Side-chain changes in a minibinder against a PIN domain protein

A phenylalanine, its ring flanked by hydrophobic side chains of the starting binder, marked the site on the target, a PIN domain-containing protein from Synechococcales. The binder had 81 residues and approached the site with three helices. Nothing was measured; every structure and outcome was computed.

Target sequence: MTPSLFINVVGASGVFPVVLDTCALFGPVLRDVLLEAAWDGMYRPHWSNEILAELGRNLRKLGKDDAYINHLGAELRKAFPEAIISLPSGLELGLTCDYKDRHVLAAAIAGQCSLIVTQNTRDFPGASTEPFGITVVSPSRFLCELFDLDRGQMVECLNRIAVRRTSTVEQLLNSRGLTSQAPTFTQECRTFLGLPNPTAP

Starting binder sequence: MEKLFKELFELFELYLFYQEDDPEEFFESLVDQAAKIFKKNGKSDEVVEDLKKFLNENKEKILDFFEEAHDLYAEYLKKYE

This is the structural model for those sequences.
Amino acid sequence: MTPSLFINVVGASGVFPVVLDTCALFGPVLRDVLLEAAWDGMYRPHWSNEILAELGRNLRKLGKDDAYINHLGAELRKAFPEAIISLPSGLELGLTCDYKDRHVLAAAIAGQCSLIVTQNTRDFPGASTEPFGITVVSPSRFLCELFDLDRGQMVECLNRIAVRRTSTVEQLLNSRGLTSQAPTFTQECRTFLGLPNPTAP
Amino acid sequence: MEKLFKELFELFELYLFYQEDDPEEFFESLVDQAAKIFKKNGKSDEVVEDLKKFLNENKEKILDFFEEAHDLYAEYLKKYE
Repeated sequence: MTPSLFINVVGASGVFPVVLDTCALFGPVLRDVLLEAAWDGMYRPHWSNEILAELGRNLRKLGKDDAYINHLGAELRKAFPEAIISLPSGLELGLTCDYKDRHVLAAAIAGQCSLIVTQNTRDFPGASTEPFGITVVSPSRFLCELFDLDRGQMVECLNRIAVRRTSTVEQLLNSRGLTSQAPTFTQECRTFLGLPNPTAP
Repeated sequence: MEKLFKELFELFELYLFYQEDDPEEFFESLVDQAAKIFKKNGKSDEVVEDLKKFLNENKEKILDFFEEAHDLYAEYLKKYE
């Protein structure tokens, strides 16, 4: 059993700050699960304007128009008004992780966040993050840790998302947005709920 | 040709990580964005319509590709996350 990521952070205040990288916000199902848990107070989400700008550029490449992208940005600010981290000028220049991801690490440093949630964990080697006391985890691992913290609360989050989508928790856990983006989390939820694995061809 | 292929590959990569609830809406969006990439790279209307026809004729193969890619990506994450 891997040691809990939350031992020292949760014990200090019960609220801890986490940077969500662009890829954690990009897919709508994964985003909904992460932000529903944040809405319930399981953690405090953060992002920079640079992360939101990258999100918008990627959504535009999928054909989402400015109205869609601006609406998403407005909903994020309304739900999490304290999430925005302003990046100090020049902070990225002193960092040693992959060049394209330095703005994410800079956001975590500037916002005094202990965790970065990203699918690109290998772009943040320990030598680059450990001097700042920052841990980098996948969305699936992060959601597993939240699930271990309070399984009932996480199931309630999933149920509210499923209801909003005119769906069931089983359908949500079988969706490609979760099975491909947070596979270990979806498997642990299915096991806890006594649900069968989806049939593979 | 190299720039065109790179842009199409980047598009397919984004669709790999963006879940759509309805396979028909997913495929229609893919065809529309691929057509826009061809137009952006100077392809004639005739070539763009040929692309749309080709993609529609191969719709099931393309949808199967994305299903297999999603499965492989999930297996990778389970093994290495």

The first candidate, L to I at position 77 in binder helix 3, showed essentially unchanged predicted binding. Leucine lay against target Q181 and P183, whereas isoleucine reached only P183, at no evident cost. The starting design remained the running best, to be replaced only by an improvement.

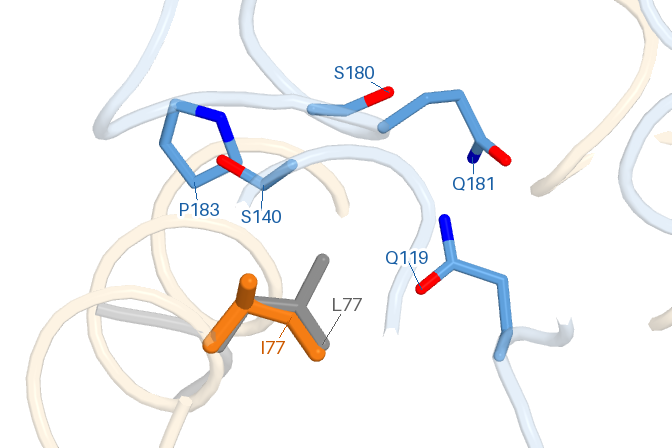
L to I at position 77, with the old side chain gray, the new one orange, and target residues, including Q181 and P183, blue. Only one of the repeated predictions is pictured each time, with dashes for its possible hydrogen bonds; the description keeps to bonds found in a majority of the models.

D to E at position 71, also in helix 3, was predicted to leave the binder no better or worse. The longer acid lost the salt bridge to target R176, which suggested that this pairing was dispensable.

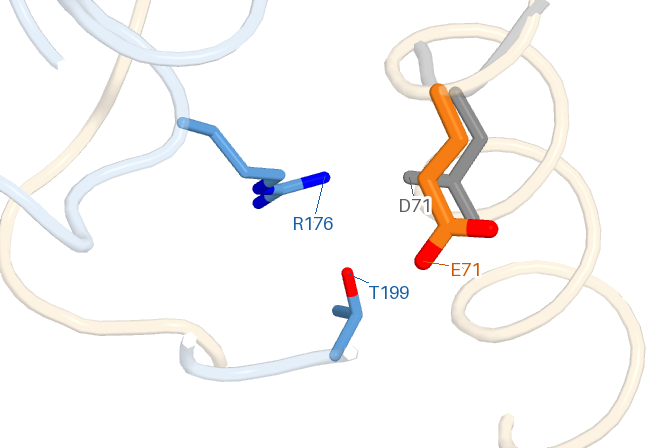
D to E at position 71, with target R176 and T199.

With L to E at position 14 in helix 1, expected affinity was far lower. Leucine had nestled among target F26, N58, K61 and L62, and the variant could not be placed reliably on the target. A charge was probably costly in these largely nonpolar surroundings.

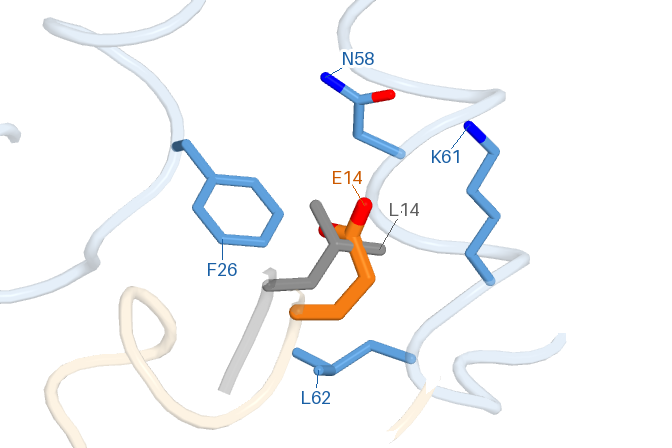
L to E at position 14, with target F26, N58, K61 and L62.

The F to M variant at position 17 in helix 1 showed improved predicted binding and became the running best. Both side chains rested on target F26, but helix 3 shifted its contacts: binder A74 and L77 left target P183 for S180 and Q119, respectively, and binder E81 settled against target S140. Flexible methionine may have let the binder seat more comfortably.

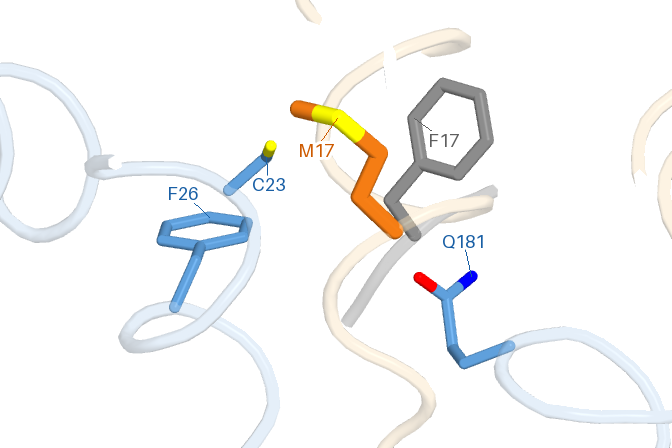
F to M at position 17, with target C23, F26 and Q181.

Against the running best, E to D at position 67 in helix 3 was predicted to make little difference. The shorter acid preserved the salt bridge to target R176.

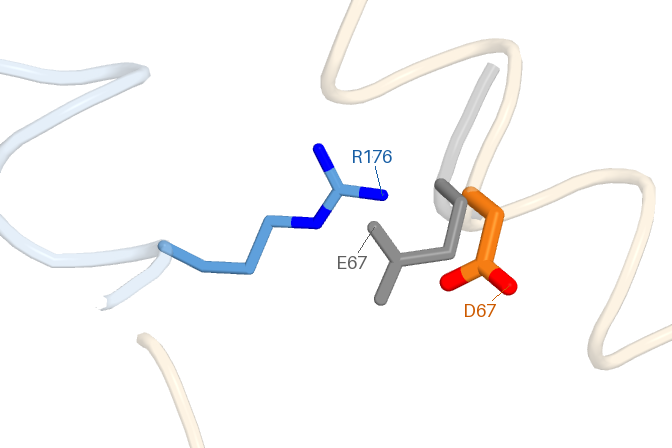
E to D at position 67, with target R176.

Once L to M at position 14 was in the sequence, computed affinity was lower. Methionine still met target F26, N58 and L62 but lost K61. Hydrophobicity alone appeared insufficient here, and branched leucine probably fitted the space better.

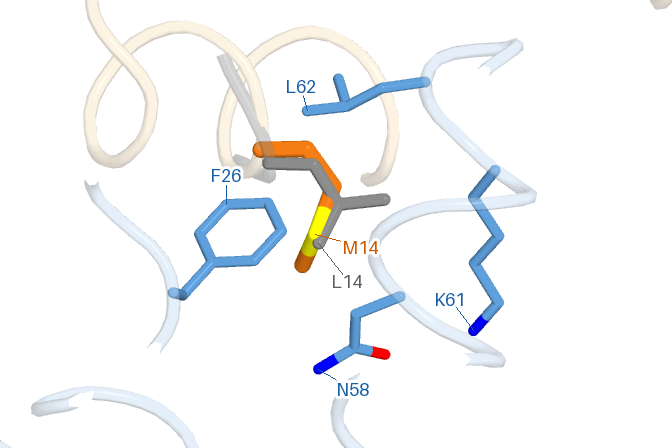
L to M at position 14, with target F26, N58, K61 and L62.

The Y to F candidate at position 76 in helix 3 showed reduced predicted binding. Removing the hydroxyl eliminated a hydrogen bond to target R122 and left the ring without a lasting partner, the likely cause of the decline.

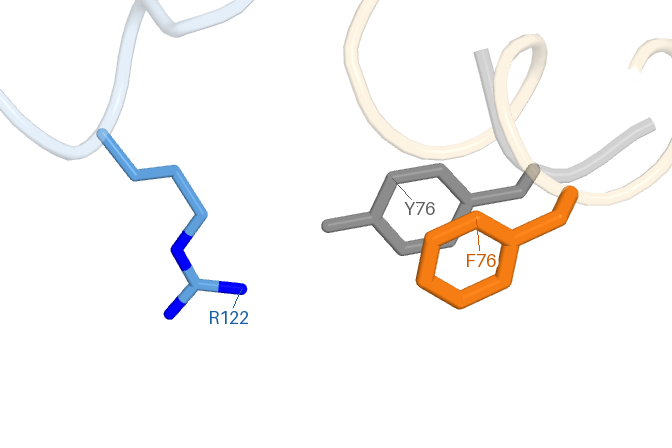
Y to F at position 76, with target R122.

E to W at position 20, in the loop after helix 1, was predicted to give an equivalent binder. Glutamate only grazed target K64, and tryptophan only grazed L62 and K64, so the added bulk apparently found little to bury.

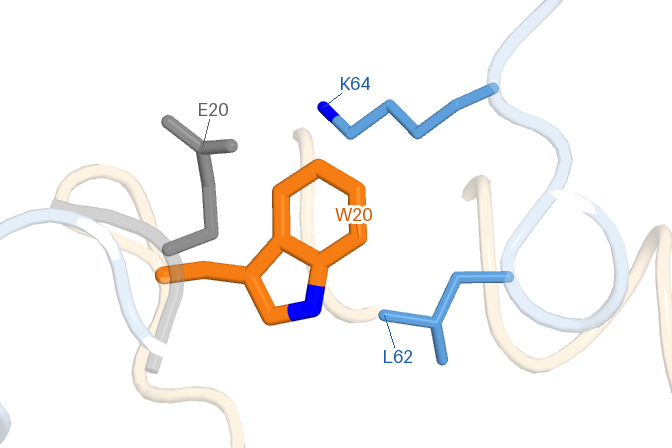
E to W at position 20, with target L62 and K64.

With L to T at position 16 in helix 1, modelled affinity fell. The backbone hydrogen bond from this position to target Q181 disappeared. Binder L14 also lost target L62, and E81 lost its packing against target S140, although binder Y15, A74 and L77 gained contacts. Threonine, a poorer helix former, may have disturbed the seating of the helix.

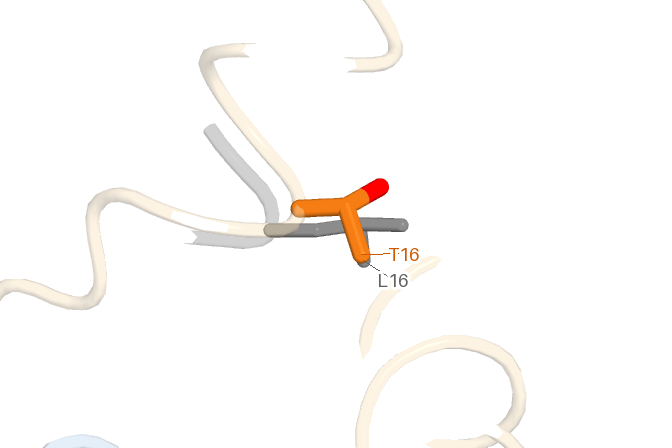
L to T at position 16 of the binder.

The candidate combining E to W at position 10 with E to A at position 81 showed greatly reduced predicted binding. In helix 1, a salt bridge to target K61 gave way to tryptophan packing. At the binder's C terminus, alanine lost the hydrogen bonds to target S140 and T184 and merely brushed S138. Either loss could have contributed.

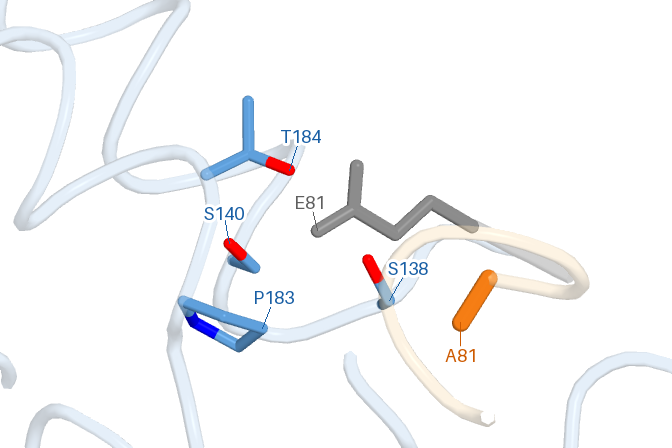
E to A at position 81, with target S138, S140, P183 and T184.

D to W at position 21 and Q to L at position 33 were together predicted to make a much poorer binder. The loop aspartate had been in marginal contact with target V29, and the helix 2 glutamine had leaned on target L62. No dependable model of the complex emerged, so contacts could not explain the result.

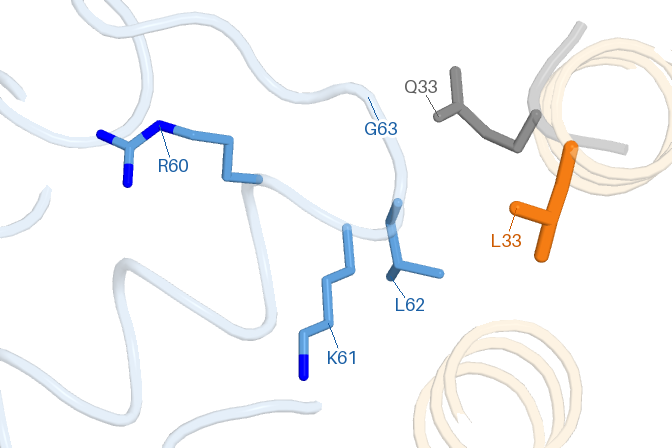
Q to L at position 33, with the variant overlaid on the earlier design's pose beside target R60, K61, L62 and G63.

After E to R at position 81, expected affinity was lower. The hydrogen bonds to target S140 and T184 were lost, and the new positive charge lay close to target R141. Repulsion plausibly compounded the loss, and binder H70 also came away from target R176.

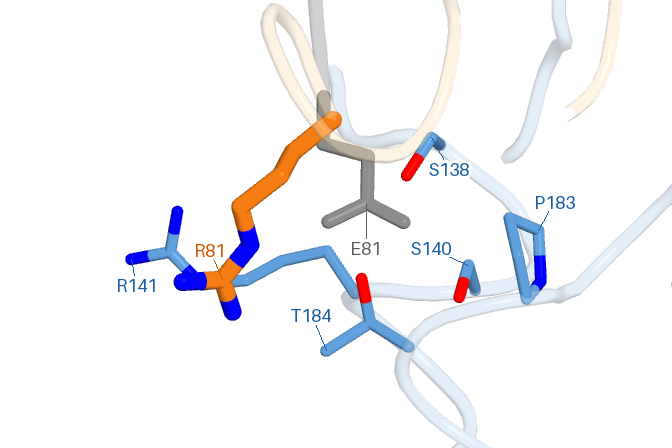
E to R at position 81, with target S140, R141 and T184.

The Y to W variant at position 18 in helix 1 showed about the same predicted binding. Tryptophan retained the packing against target F26, P28, L59, L62 and K64 but dropped the hydrogen bond to Y68, while binder L14 lost target L62. The larger ring may have offset these losses.

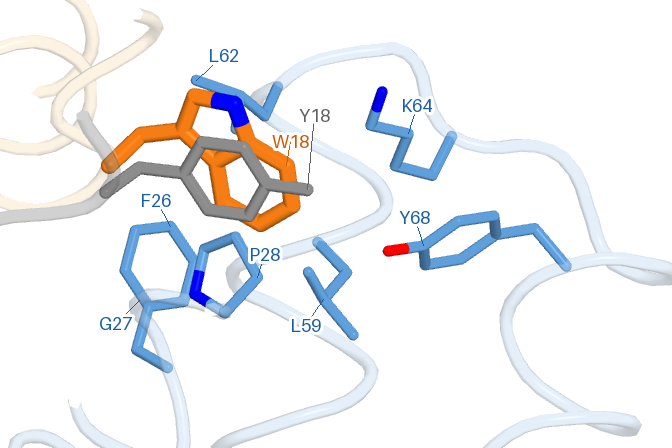
Y to W at position 18, with target F26, P28, L59, L62, K64 and Y68.

L to N at position 77 with Y to N at position 80, both late in helix 3, was predicted to yield a better binder, and both changes were carried forward. Binder N77 exchanged packing against target Q119 and Q181 for a hydrogen bond to the S180 backbone and contact with P183. Binder N80 only skimmed target T121, R122 and S138, where tyrosine had rested on R122. The backbone of binder M17 also gained a hydrogen bond to target Q181. The new polar bonds offered a possible explanation, but neither change was tested alone.

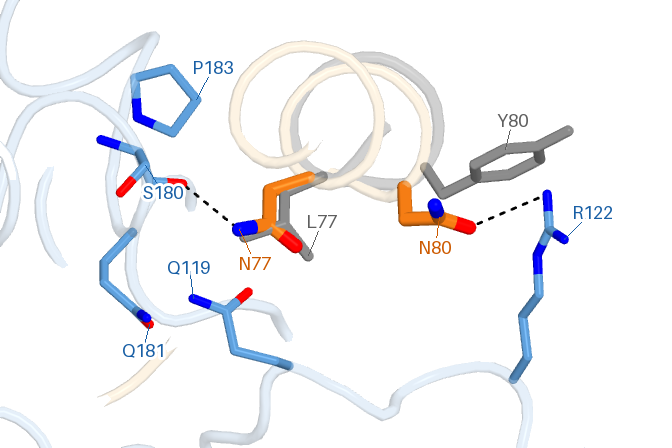
L to N at position 77 and Y to N at position 80, with target Q119, R122, S180, Q181 and P183.

Once H to T at position 70 in helix 3 was added, computed affinity was higher, and this candidate became the running best. Threonine lay against target R176, as histidine had. Elsewhere, binder D21 gained a salt bridge to target R165, while binder Q33 and Y73 gained packing against target G63 and Q181, respectively. The smaller side chain may have allowed a closer approach.

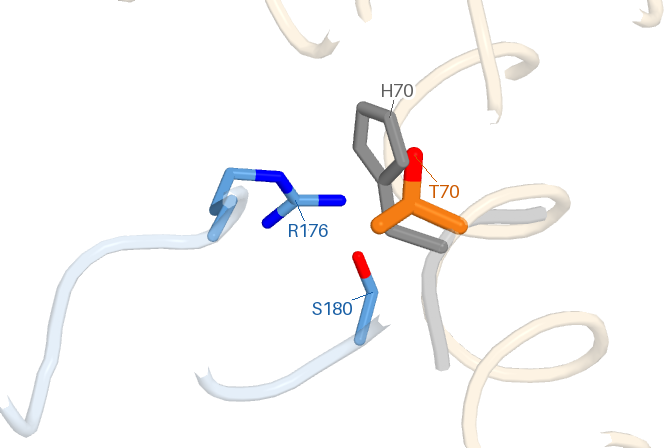
H to T at position 70, with target R176 and S180.

The candidate with L to M at position 11 and N to E at position 77 showed sharply reduced predicted binding. In helix 1, methionine lost leucine's faint contact with target K61 and L62. Glutamate touched target P183 but lacked the bond to the S180 backbone, and binder M17 and Y73 lost their hydrogen bonds to target Q181. New bonds from binder Y15 and Q33 to the target backbone evidently did not compensate. Loss of the asparagine amide, a hydrogen-bond donor, was a plausible cause, though the two changes were not separated.

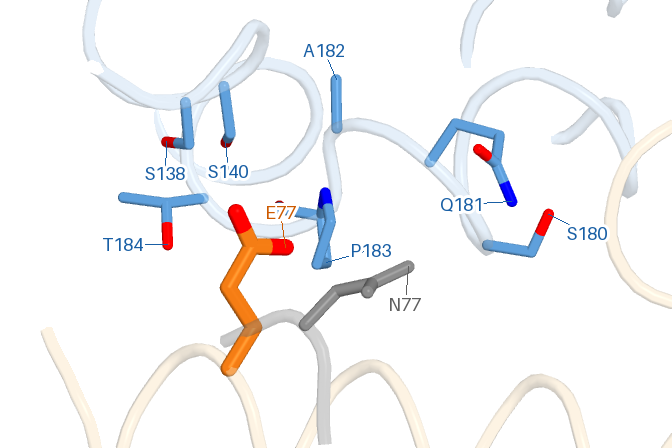
N to E at position 77, with target S180, Q181 and P183.

Against the running best, S to I at position 29 in helix 2 was predicted to leave a poorer binder. Serine had formed a hydrogen bond to the backbone of target L62. Isoleucine had no hydroxyl to offer, and its glancing contact with L62 and K64 was apparently no substitute.

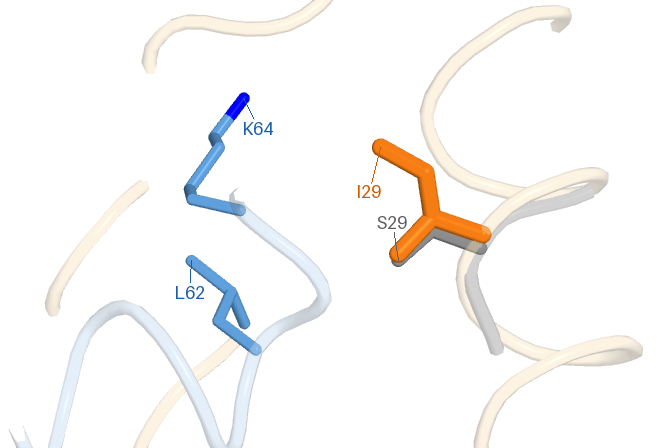
S to I at position 29, with target L62 and K64.

With E to T at position 20 and S to I at position 29 together, expected affinity was also lower. Threonine lost the loop's slight contact with target K64, isoleucine again removed the bond to the L62 backbone, and binder L14 slipped off target L62. The change at position 29, unfavorable by itself, probably accounted for the decline.

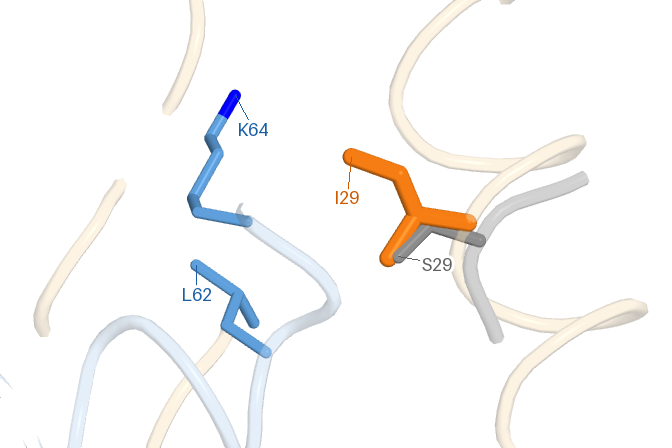
S to I at position 29 in the two-change candidate, with target L62 and K64.

The best design overall carried F to M at position 17, H to T at position 70, L to N at position 77 and Y to N at position 80. It was predicted to bind far better than the starting design, and its interface was modelled with confidence.

Final binder sequence: MEKLFKELFELFELYLMYQEDDPEEFFESLVDQAAKIFKKNGKSDEVVEDLKKFLNENKEKILDFFEEATDLYAEYNKKNE

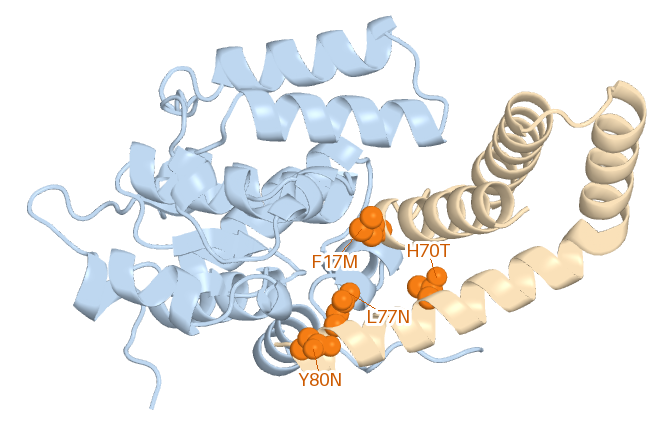
The final complex, with the target pale blue, the binder pale orange, and side chains that differ from the start as orange spheres.

Overall, the predictions favored a hydrophobic helix 1 face against target F26 and L62, with leucine at binder position 14, methionine at 17 and a large aromatic, tyrosine or tryptophan, at 18. Around this patch they favored hydrogen-bonding side chains: binder S29 for the target L62 backbone, Y76 for target R122 at the stage tested, and E81 for target S140 and T184. Helix 3 did best with a small threonine at 70 against target R176 and with asparagines at 77 and 80 together, the former bonding to the target S180 backbone. Binder positions 20, 67 and 71 tolerated the single changes tried. The predictions argued against glutamate or methionine at 14, threonine at 16, removal of the hydroxyl at 29 or 76, and a positive charge at 81 beside target R141. They also strongly disfavored the binder pairs W10 with A81, W21 with L33, and M11 with E77.